# Editing an antibody Fv against a probable Fe(2+)-trafficking protein

The target was the probable Fe(2+)-trafficking protein of *Pseudomonas syringae* pv. *syringae*.

Target sequence: MTRTVMCRKYKEELPGLERAPYPGAKGEDIFNHVSQKAWADWQKHQTLLINERRLNMMNAEDRKFLQTEMDKFLSGEEYAQAEGYVPPEK

Starting Fv, numbered sequentially along each chain: VH: QITLKESGPTLVKPTQTLTLTCTVSGFSLTSDQVHWIRQPPGKALEWLGVINYNGLTNYNAAFMSRLTITKDNSKNQVVLTMNNMDPVDTATYYCARSTHGDIYFDYWGQGTLVTVSS VL: DIQMTQSPSSLSASVGDRVTITCKASQDIDKYLAWYQQKPGKAPKLLIYDATNRATGVPDRFSGSGYGTDFTFTISSLQPEDIATYFCQQAWSIPFTFGQGTKLEIK

A model of the two together, with the target as the first chain:
Amino acid sequence: MTRTVMCRKYKEELPGLERAPYPGAKGEDIFNHVSQKAWADWQKHQTLLINERRLNMMNAEDRKFLQTEMDKFLSGEEYAQAEGYVPPEK
Amino acid sequence: QITLKESGPTLVKPTQTLTLTCTVSGFSLTSDQVHWIRQPPGKALEWLGVINYNGLTNYNAAFMSRLTITKDNSKNQVVLTMNNMDPVDTATYYCARSTHGDIYFDYWGQGTLVTVSS
Amino acid sequence: DIQMTQSPSSLSASVGDRVTITCKASQDIDKYLAWYQQKPGKAPKLLIYDATNRATGVPDRFSGSGYGTDFTFTISSLQPEDIATYFCQQAWSIPFTFGQGTKLEIK
């Protein structure tokens, strides 16, 4: 049967990933706390960002931008925060 | 579980074209990147190029005029083609994976020694 | 191209010793540095990524530190199986480049 995790983004028990997407602690955190649905939604959003901003994954600055956006996307904070929420700058 | 394996000729004559195939298992070529990296005997590793999850390529400028990387996602194969081989290109050639979004080589093939000589 | 310079080029130590290897980048590469172990006739094995993070299954005795241009790799208590050559690699920009290696020998 499909394993489940308490998804950090959607704050409910959902099917988890079949394996960690990254080596080490970074991948373990996502494996244990990010649902398959949230990961798929992030991948769609990431593709949009890469295409609209013409990012090159081989450049560290572009990877750094995507890392920041991934953290925001997967954070478990609601998108429309109370007034005074300021997203991290690039 | 995750494996990469290089195959192809081990001896090539100068001016000939080298073709190496990396066969992968345990991950999808649509989610991860595969790089080609070589190591001349007794020397440091040299990064040659990458084919991304989406099929885009980037090459080391020192090799880009004679280097082509292609893939077939359904066959789990990545192919390196390197034209106009020279004895200085003698090296062990590796394919290696990096995950989506990171450029760290967490799984490597065993490598194949390619000797370029008359 | 970003040049990666390792020090020392070779090192001899006893089992149980603390071993330190350094790597210097010719420009600021932020945290984007990895360390690899390579035994003779074998492919490299990733030990440390993002300067400080251990890869899956890597023992606690291996660690990394640093930021910017100066990076350090440490084996806290050397084991017999740690005989190898160790390389750093920058992941800042293409071409991704490697240090020349540090050959570690055990007495």

All structures and outcomes were computed rather than measured, with each effect reflecting how a model rated the predicted interface.

## Heavy T57K/Y104A and light D30S

Light Asp30, in CDR-L1, formed a salt bridge with target Lys64, whereas heavy Thr57 (CDR-H2) and Tyr104 (CDR-H3) had no stable partner. Replacing all three left predicted affinity about the same, so the starting design remained the running best. None of the new residues engaged the target. The lost salt bridge was perhaps dispensable, or was offset as heavy His100 found contacts with target Tyr22, Trp39 and Gln43.

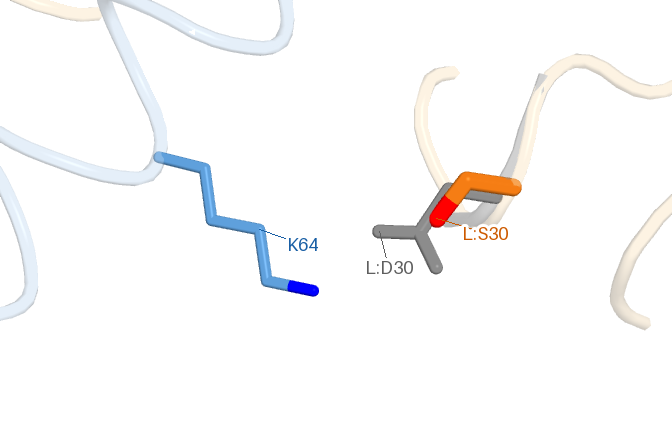
Light D30S beside target Lys64, with the old side chain in gray, the new one in orange and the target in blue. Dashes in these pictures mark polar contacts in a single prediction; a bond that most other predictions lack is treated as absent in the text.

## Heavy N52F/N58D/T99Y

In CDR-H2, heavy Asn52 grazed target Met58 and heavy Asn58 rested against it, while heavy Thr99 in CDR-H3 met target Tyr22. The variant ranked level with the running best and was set aside. The model could not place it reliably, leaving the new contacts unknown.

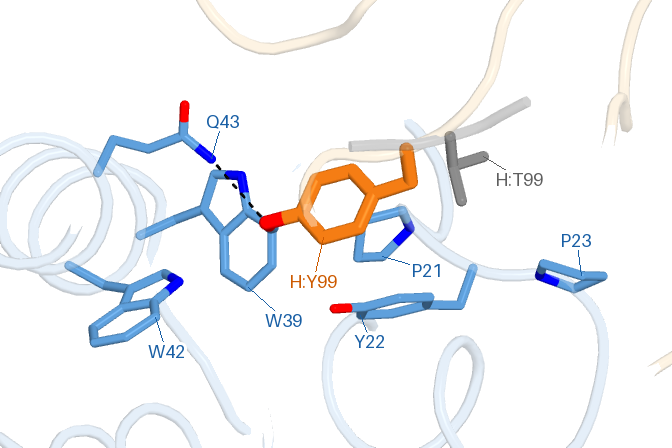
Heavy T99Y with target Pro21, Tyr22, Pro23, Trp39, Trp42 and Gln43.

## Heavy N58T and light I94V

Heavy Asn58 and light Ile94 (CDR-L3) both lay against target Met58. The pair of edits was predicted to be harmless but brought no gain, and it was not kept. Both are modest changes in size, although the binding geometry was too uncertain to show whether the contacts survived.

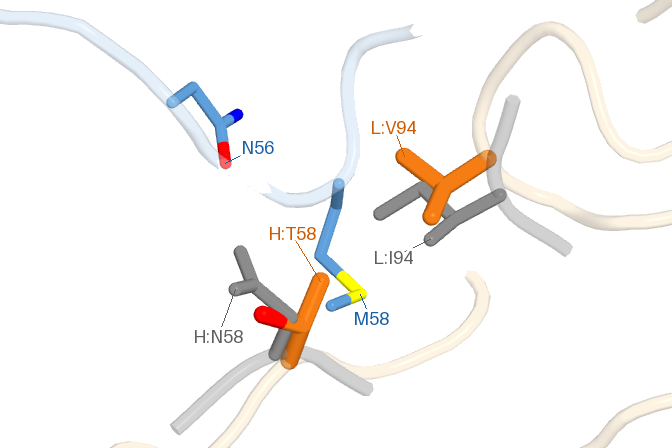
Heavy N58T and light I94V near target Asn56 and Met58.

## Heavy V50F and light A55Y/W92H

Heavy Val50 (CDR-H2) contacted target Met58. Light Trp92 (CDR-L3) covered target Ala60 and Glu61 and shared a backbone hydrogen bond with the former, while light Ala55 (CDR-L2) had no lasting contact. With these edits the modelled interface deteriorated, and they were dropped. No dependable structure emerged, so crowding by the larger residues and loss of the tryptophan's broad surface were only possible explanations.

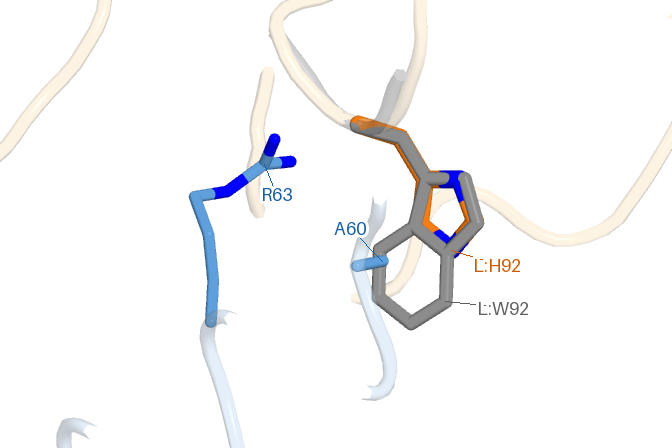
Light W92H with target Ala60 and Arg63, the old binder superposed on the new pose.

## Heavy F27Q/N58E/R97D

Heavy Phe27 (CDR-H1) skimmed target Arg19, and heavy Arg97 (CDR-H3) held a like charge near that same arginine. Heavy Asn58 adjoined target Met58. Predicted affinity hardly moved, and the starting design stood.

Heavy Glu58 kept the methionine contact and hydrogen-bonded to target Asn56, but the other new residues found no partner. The binder also shifted, separating light Tyr49 from target Pro23 and breaking the hydrogen bond from heavy His100 to target Gln46. These losses may have cancelled any relief of charge repulsion.

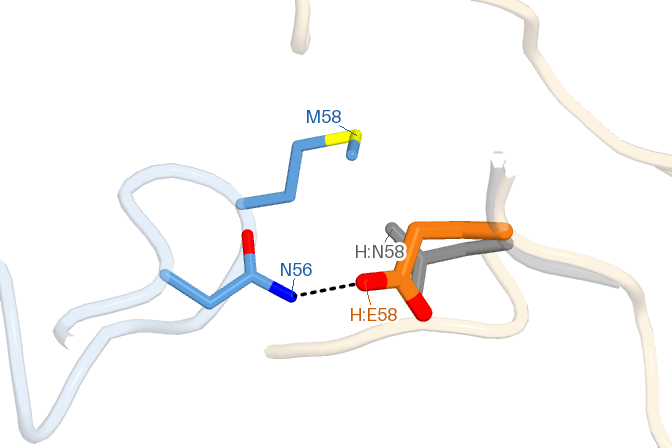
Heavy N58E with target Asn56 and Met58, the old binder overlaid on the new pose.

## Heavy D102G/Y104A and light F96H

In CDR-H3, heavy Asp102 formed a salt bridge with target Lys26, and heavy Tyr104 had no consistent contact. Light Phe96 (CDR-L3) leaned on target Met58. By the model, the variant was less likely to bind, and it was discarded. Its placement was uncertain, but removing a charge, loosening the loop with glycine or setting a polar ring beside methionine could each have contributed.

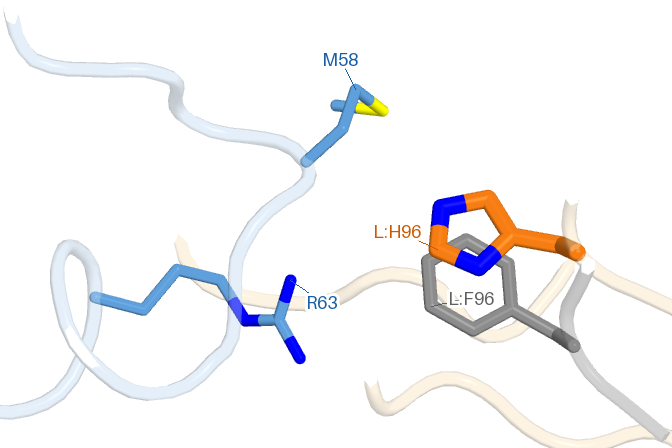
Light F96H near target Met58 and Arg63.

## Heavy Y53F/T99L/H100I

Heavy Tyr53 (CDR-H2) only just reached target Ile50, and heavy Thr99 touched target Tyr22. Heavy His100 (CDR-H3) lay against target Gln46 and hydrogen-bonded to it, besides making a backbone hydrogen bond with target Tyr22. Predicted affinity was higher, and this design became the running best.

Heavy Phe53 now packed against target Ile50, heavy Leu99 against target Tyr22, and heavy Ile100 against target Gln46 and Met57. Heavy Tyr104 also settled onto target Pro23. Nonpolar contact apparently outweighed the lost hydrogen bonds, though this trial alone could not divide the credit.

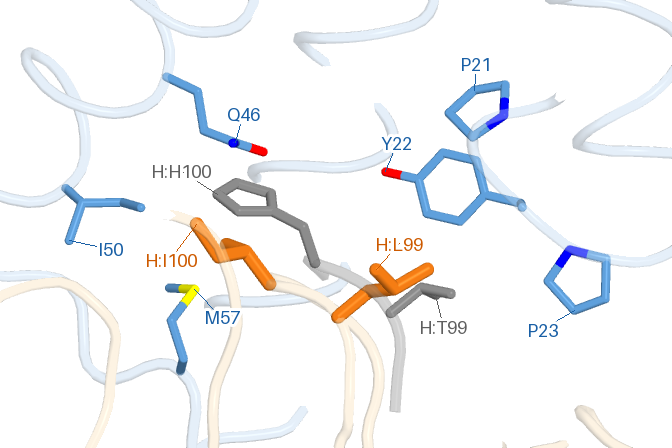
Heavy T99L/H100I among target Pro21, Tyr22, Pro23, Gln46, Ile50 and Met57.

## Heavy Q33F

Heavy Gln33, in CDR-H1, made only glancing contact with target Met57 and Met58. Phenylalanine left the ranking essentially unchanged and was not adopted. Its ring engaged both methionines, but heavy Ile103 (CDR-H3) lost target Met58 and heavy Tyr104 lost target Pro23, suggesting that one set of contacts had been traded for another.

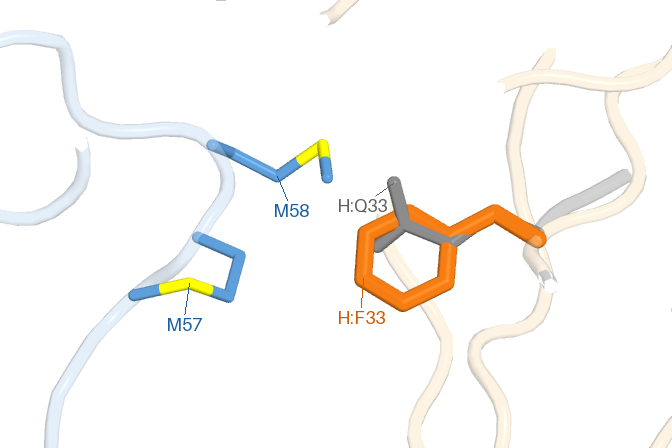
Heavy Q33F beside target Met57 and Met58.

## Heavy N58Y and light F96M

Heavy Asn58 and light Phe96 both bordered target Met58. Their replacement was predicted to be neutral, leaving the running best in place. Heavy Tyr58 retained that contact and added packing and a hydrogen bond with target Asn56. Light Met96 made no stable contact, however, and heavy Ile100 left target Met57, so gains and losses plausibly balanced.

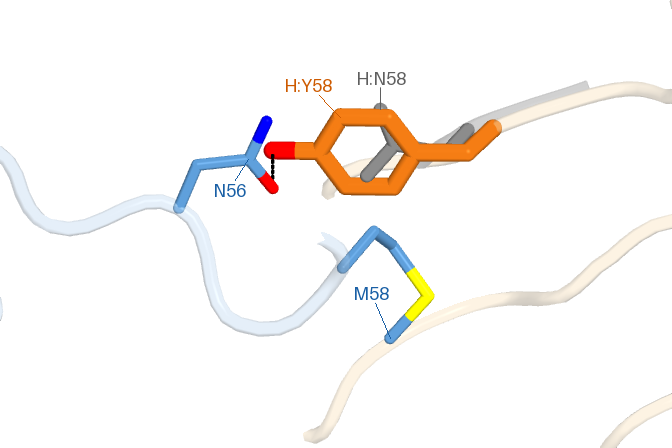
Heavy N58Y beside target Asn56 and Met58.

## Heavy Q33H

Heavy Gln33, still at the fringe of target Met57 and Met58, was next changed to histidine. The modelled interface improved, and the edit was carried forward. Heavy His33 met both methionines, and a backbone hydrogen bond formed between heavy Gly26 and target Arg19. Phenylalanine had made the same gains, so the smaller histidine may have differed by fitting without displacing neighbouring contacts.

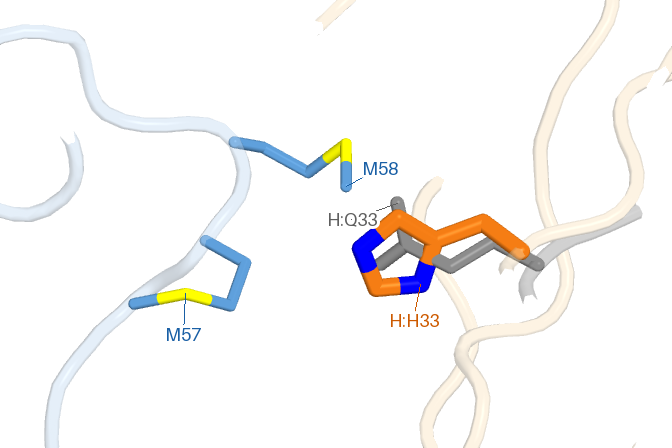
Heavy Q33H beside target Met57 and Met58.

## Light A91D/W92F

In CDR-L3, light Ala91 and Trp92 each made a backbone hydrogen bond to target Arg63. The tryptophan also lay on target Ala60 and bonded to it backbone to backbone. The double edit ranked higher and became the running best.

Light Asp91 preserved its backbone bond, while light Phe92 kept only the packing. The salt bridge from heavy Asp102 to target Lys26 disappeared, as did contact between heavy His33 and target Met58. These contacts did not explain the gain, although an acid near target Arg63 may have been electrostatically favorable.

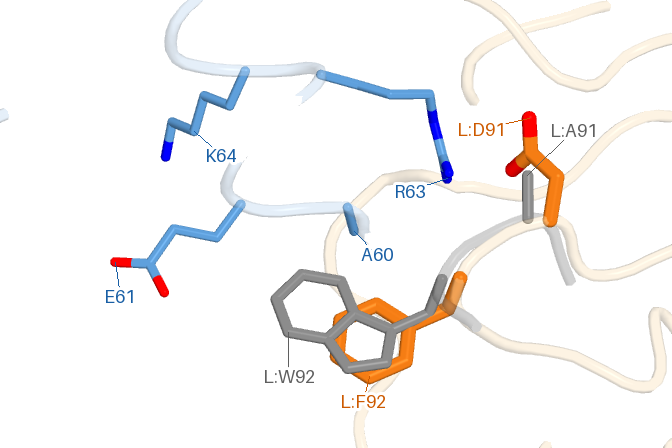
Light A91D/W92F with target Ala60, Glu61, Arg63 and Lys64.

## Heavy I100H

Heavy Ile100, which spanned target Gln46 and Met57, was returned to histidine. Predicted affinity was far lower, and isoleucine stayed. The histidine regained its hydrogen bond to target Gln46 but lost the methionine, and new contacts elsewhere did not compensate. This site appeared to prefer a nonpolar side chain, probably because the hydrogen bond could not repay the cost of stripping water from a polar ring.

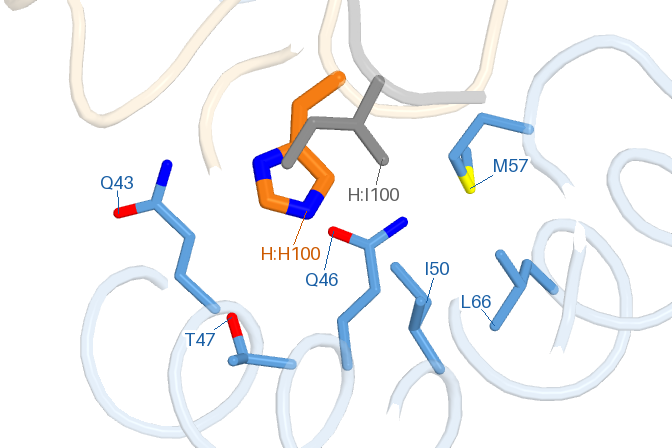
Heavy I100H among target Gln43, Gln46, Thr47, Ile50, Met57 and Leu66.

## Light A55Q/F92L

Light Ala55 brushed target Pro23 and Gly24, and light Phe92 rested on target Ala60. Together the edits were predicted to be harmful, and neither was retained. Light Gln55 scarcely reached target Pro23, and light Leu92 made only faint contacts with target Met58, Ala60 and Arg63. Losing the aromatic face was a plausible cause, but heavy Leu99 also parted from target Tyr22, and neither edit was tested alone.

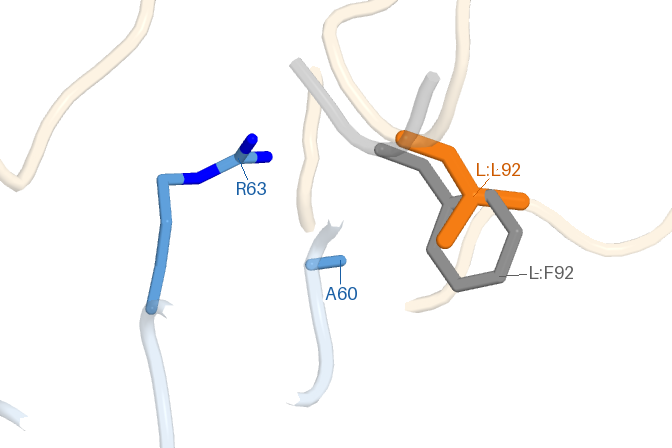
Light F92L near target Ala60 and Arg63.

## Heavy L99T

Heavy Leu99, seated against target Tyr22, was changed back to threonine. The design ranked lower, so leucine was kept. Heavy Thr99 had no steady partner in this background, and heavy Ile100 and Tyr104 lost target Gln46 and Pro23, respectively. A new salt bridge from light Asp91 to target Arg63 did not make up the difference. Leucine's longer nonpolar side chain probably helped hold CDR-H3 against the target.

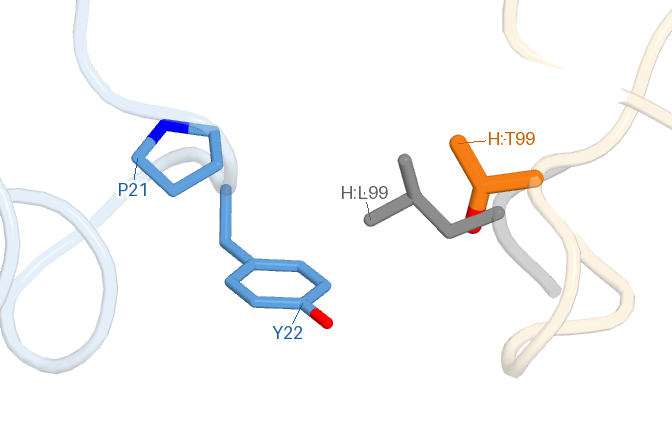
Heavy L99T beside target Pro21 and Tyr22.

## Heavy N58Y and light A55I

Heavy Asn58 contacted target Met58, while light Ala55 lay at the edge of target Pro23 and Gly24. By the model, the variant was about as likely to bind as the running best, which it did not replace. Heavy Tyr58 again hydrogen-bonded to target Asn56, and light Ile55 pressed against target Pro23. Salt bridges formed elsewhere, but heavy Ile103 lost target Met58, which may have offset the additions.

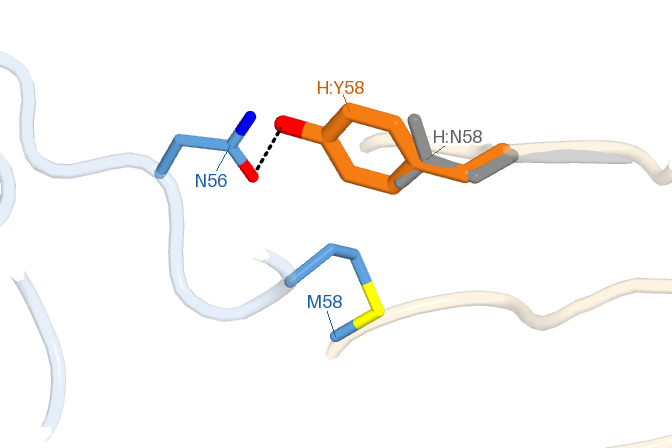
Heavy N58Y with target Asn56 and Met58.

## Heavy D102G/D106I

By this stage heavy Asp102 only loosely approached target Tyr22, Lys26, Arg63 and Gln67, and heavy Asp106, also in CDR-H3, grazed target Pro23. The modelled interface deteriorated, and both aspartates were retained. Heavy Ile106 packed against the proline, while heavy Gly102 kept just a trace of contact with target Arg63. Greater loop flexibility or the loss of negative charge near basic target residues may have been responsible, but the edits were not separated.

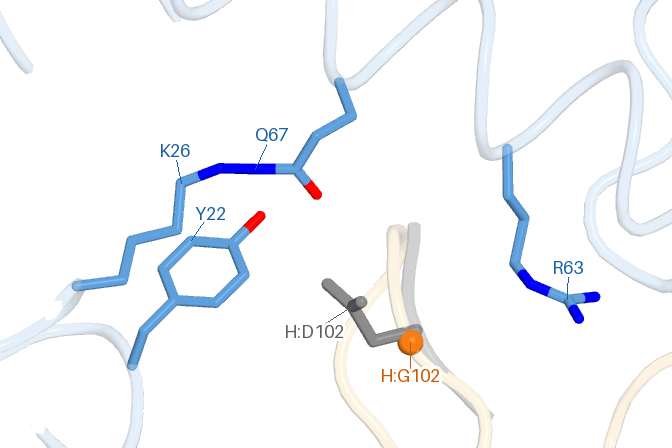
Heavy D102G with target Tyr22, Lys26, Arg63 and Gln67.

## Light Y49F

Light Tyr49, a framework residue, lay against target Pro23 and hydrogen-bonded to its backbone. Removing the hydroxyl lowered predicted affinity, and the edit was rejected. Light Phe49 still covered the proline and also reached target Gly24, which pointed to the missing hydrogen bond as the likely cause.

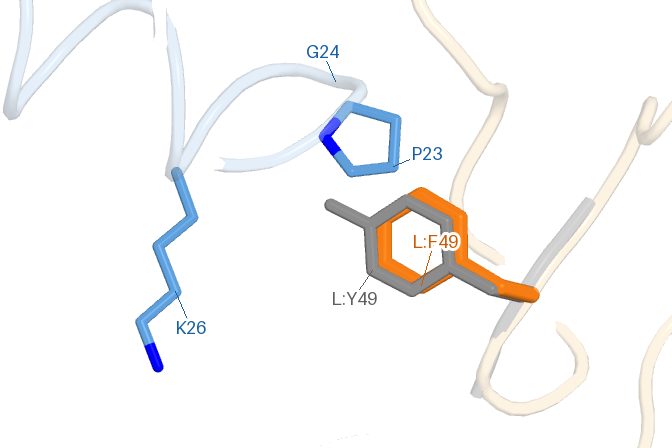
Light Y49F beside target Pro23, Gly24 and Lys26.

## The final design and what the predictions favor

The best design overall carried heavy Q33H/Y53F/T99L/H100I and light A91D/W92F. It ranked far higher than the starting design, although its interface was predicted with only moderate confidence.

Final sequence: VH: QITLKESGPTLVKPTQTLTLTCTVSGFSLTSDHVHWIRQPPGKALEWLGVINFNGLTNYNAAFMSRLTITKDNSKNQVVLTMNNMDPVDTATYYCARSLIGDIYFDYWGQGTLVTVSS VL: DIQMTQSPSSLSASVGDRVTITCKASQDIDKYLAWYQQKPGKAPKLLIYDATNRATGVPDRFSGSGYGTDFTFTISSLQPEDIATYFCQQDFSIPFTFGQGTKLEIK

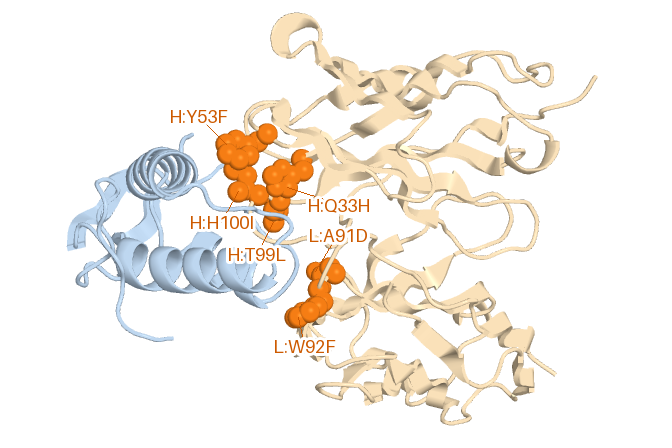
The whole final complex, with the target in pale blue, the binder in pale orange and the side chains that differ from the start as orange spheres.

The predictions most clearly favored aliphatic side chains in CDR-H3: isoleucine at heavy 100 against target Gln46 and Met57, and leucine at heavy 99 against target Tyr22. Single edits also supported histidine over glutamine or phenylalanine at heavy 33, beside target Met57, and tyrosine at light 49, whose hydroxyl reached the backbone of target Pro23.

Other preferences rested on combined edits and were less certain. They included phenylalanine at heavy 53 against target Ile50, an aromatic ring such as phenylalanine at light 92 over target Ala60, and aspartate at light 91 near target Arg63. Target Met58 remained surrounded by heavy Val50, Asn58 and Ile103 and light Ile94 and Phe96, a largely nonpolar group in which heavy 58 tolerated varied replacements without evident benefit.

The predictions argued against returning to polar residues at heavy 99 and 100, against removing the hydroxyl of light Tyr49 and, more tentatively, against glycine at heavy 102. Overall, they favored close nonpolar packing that left neighbouring contacts intact over simply adding hydrogen bonds or salt bridges.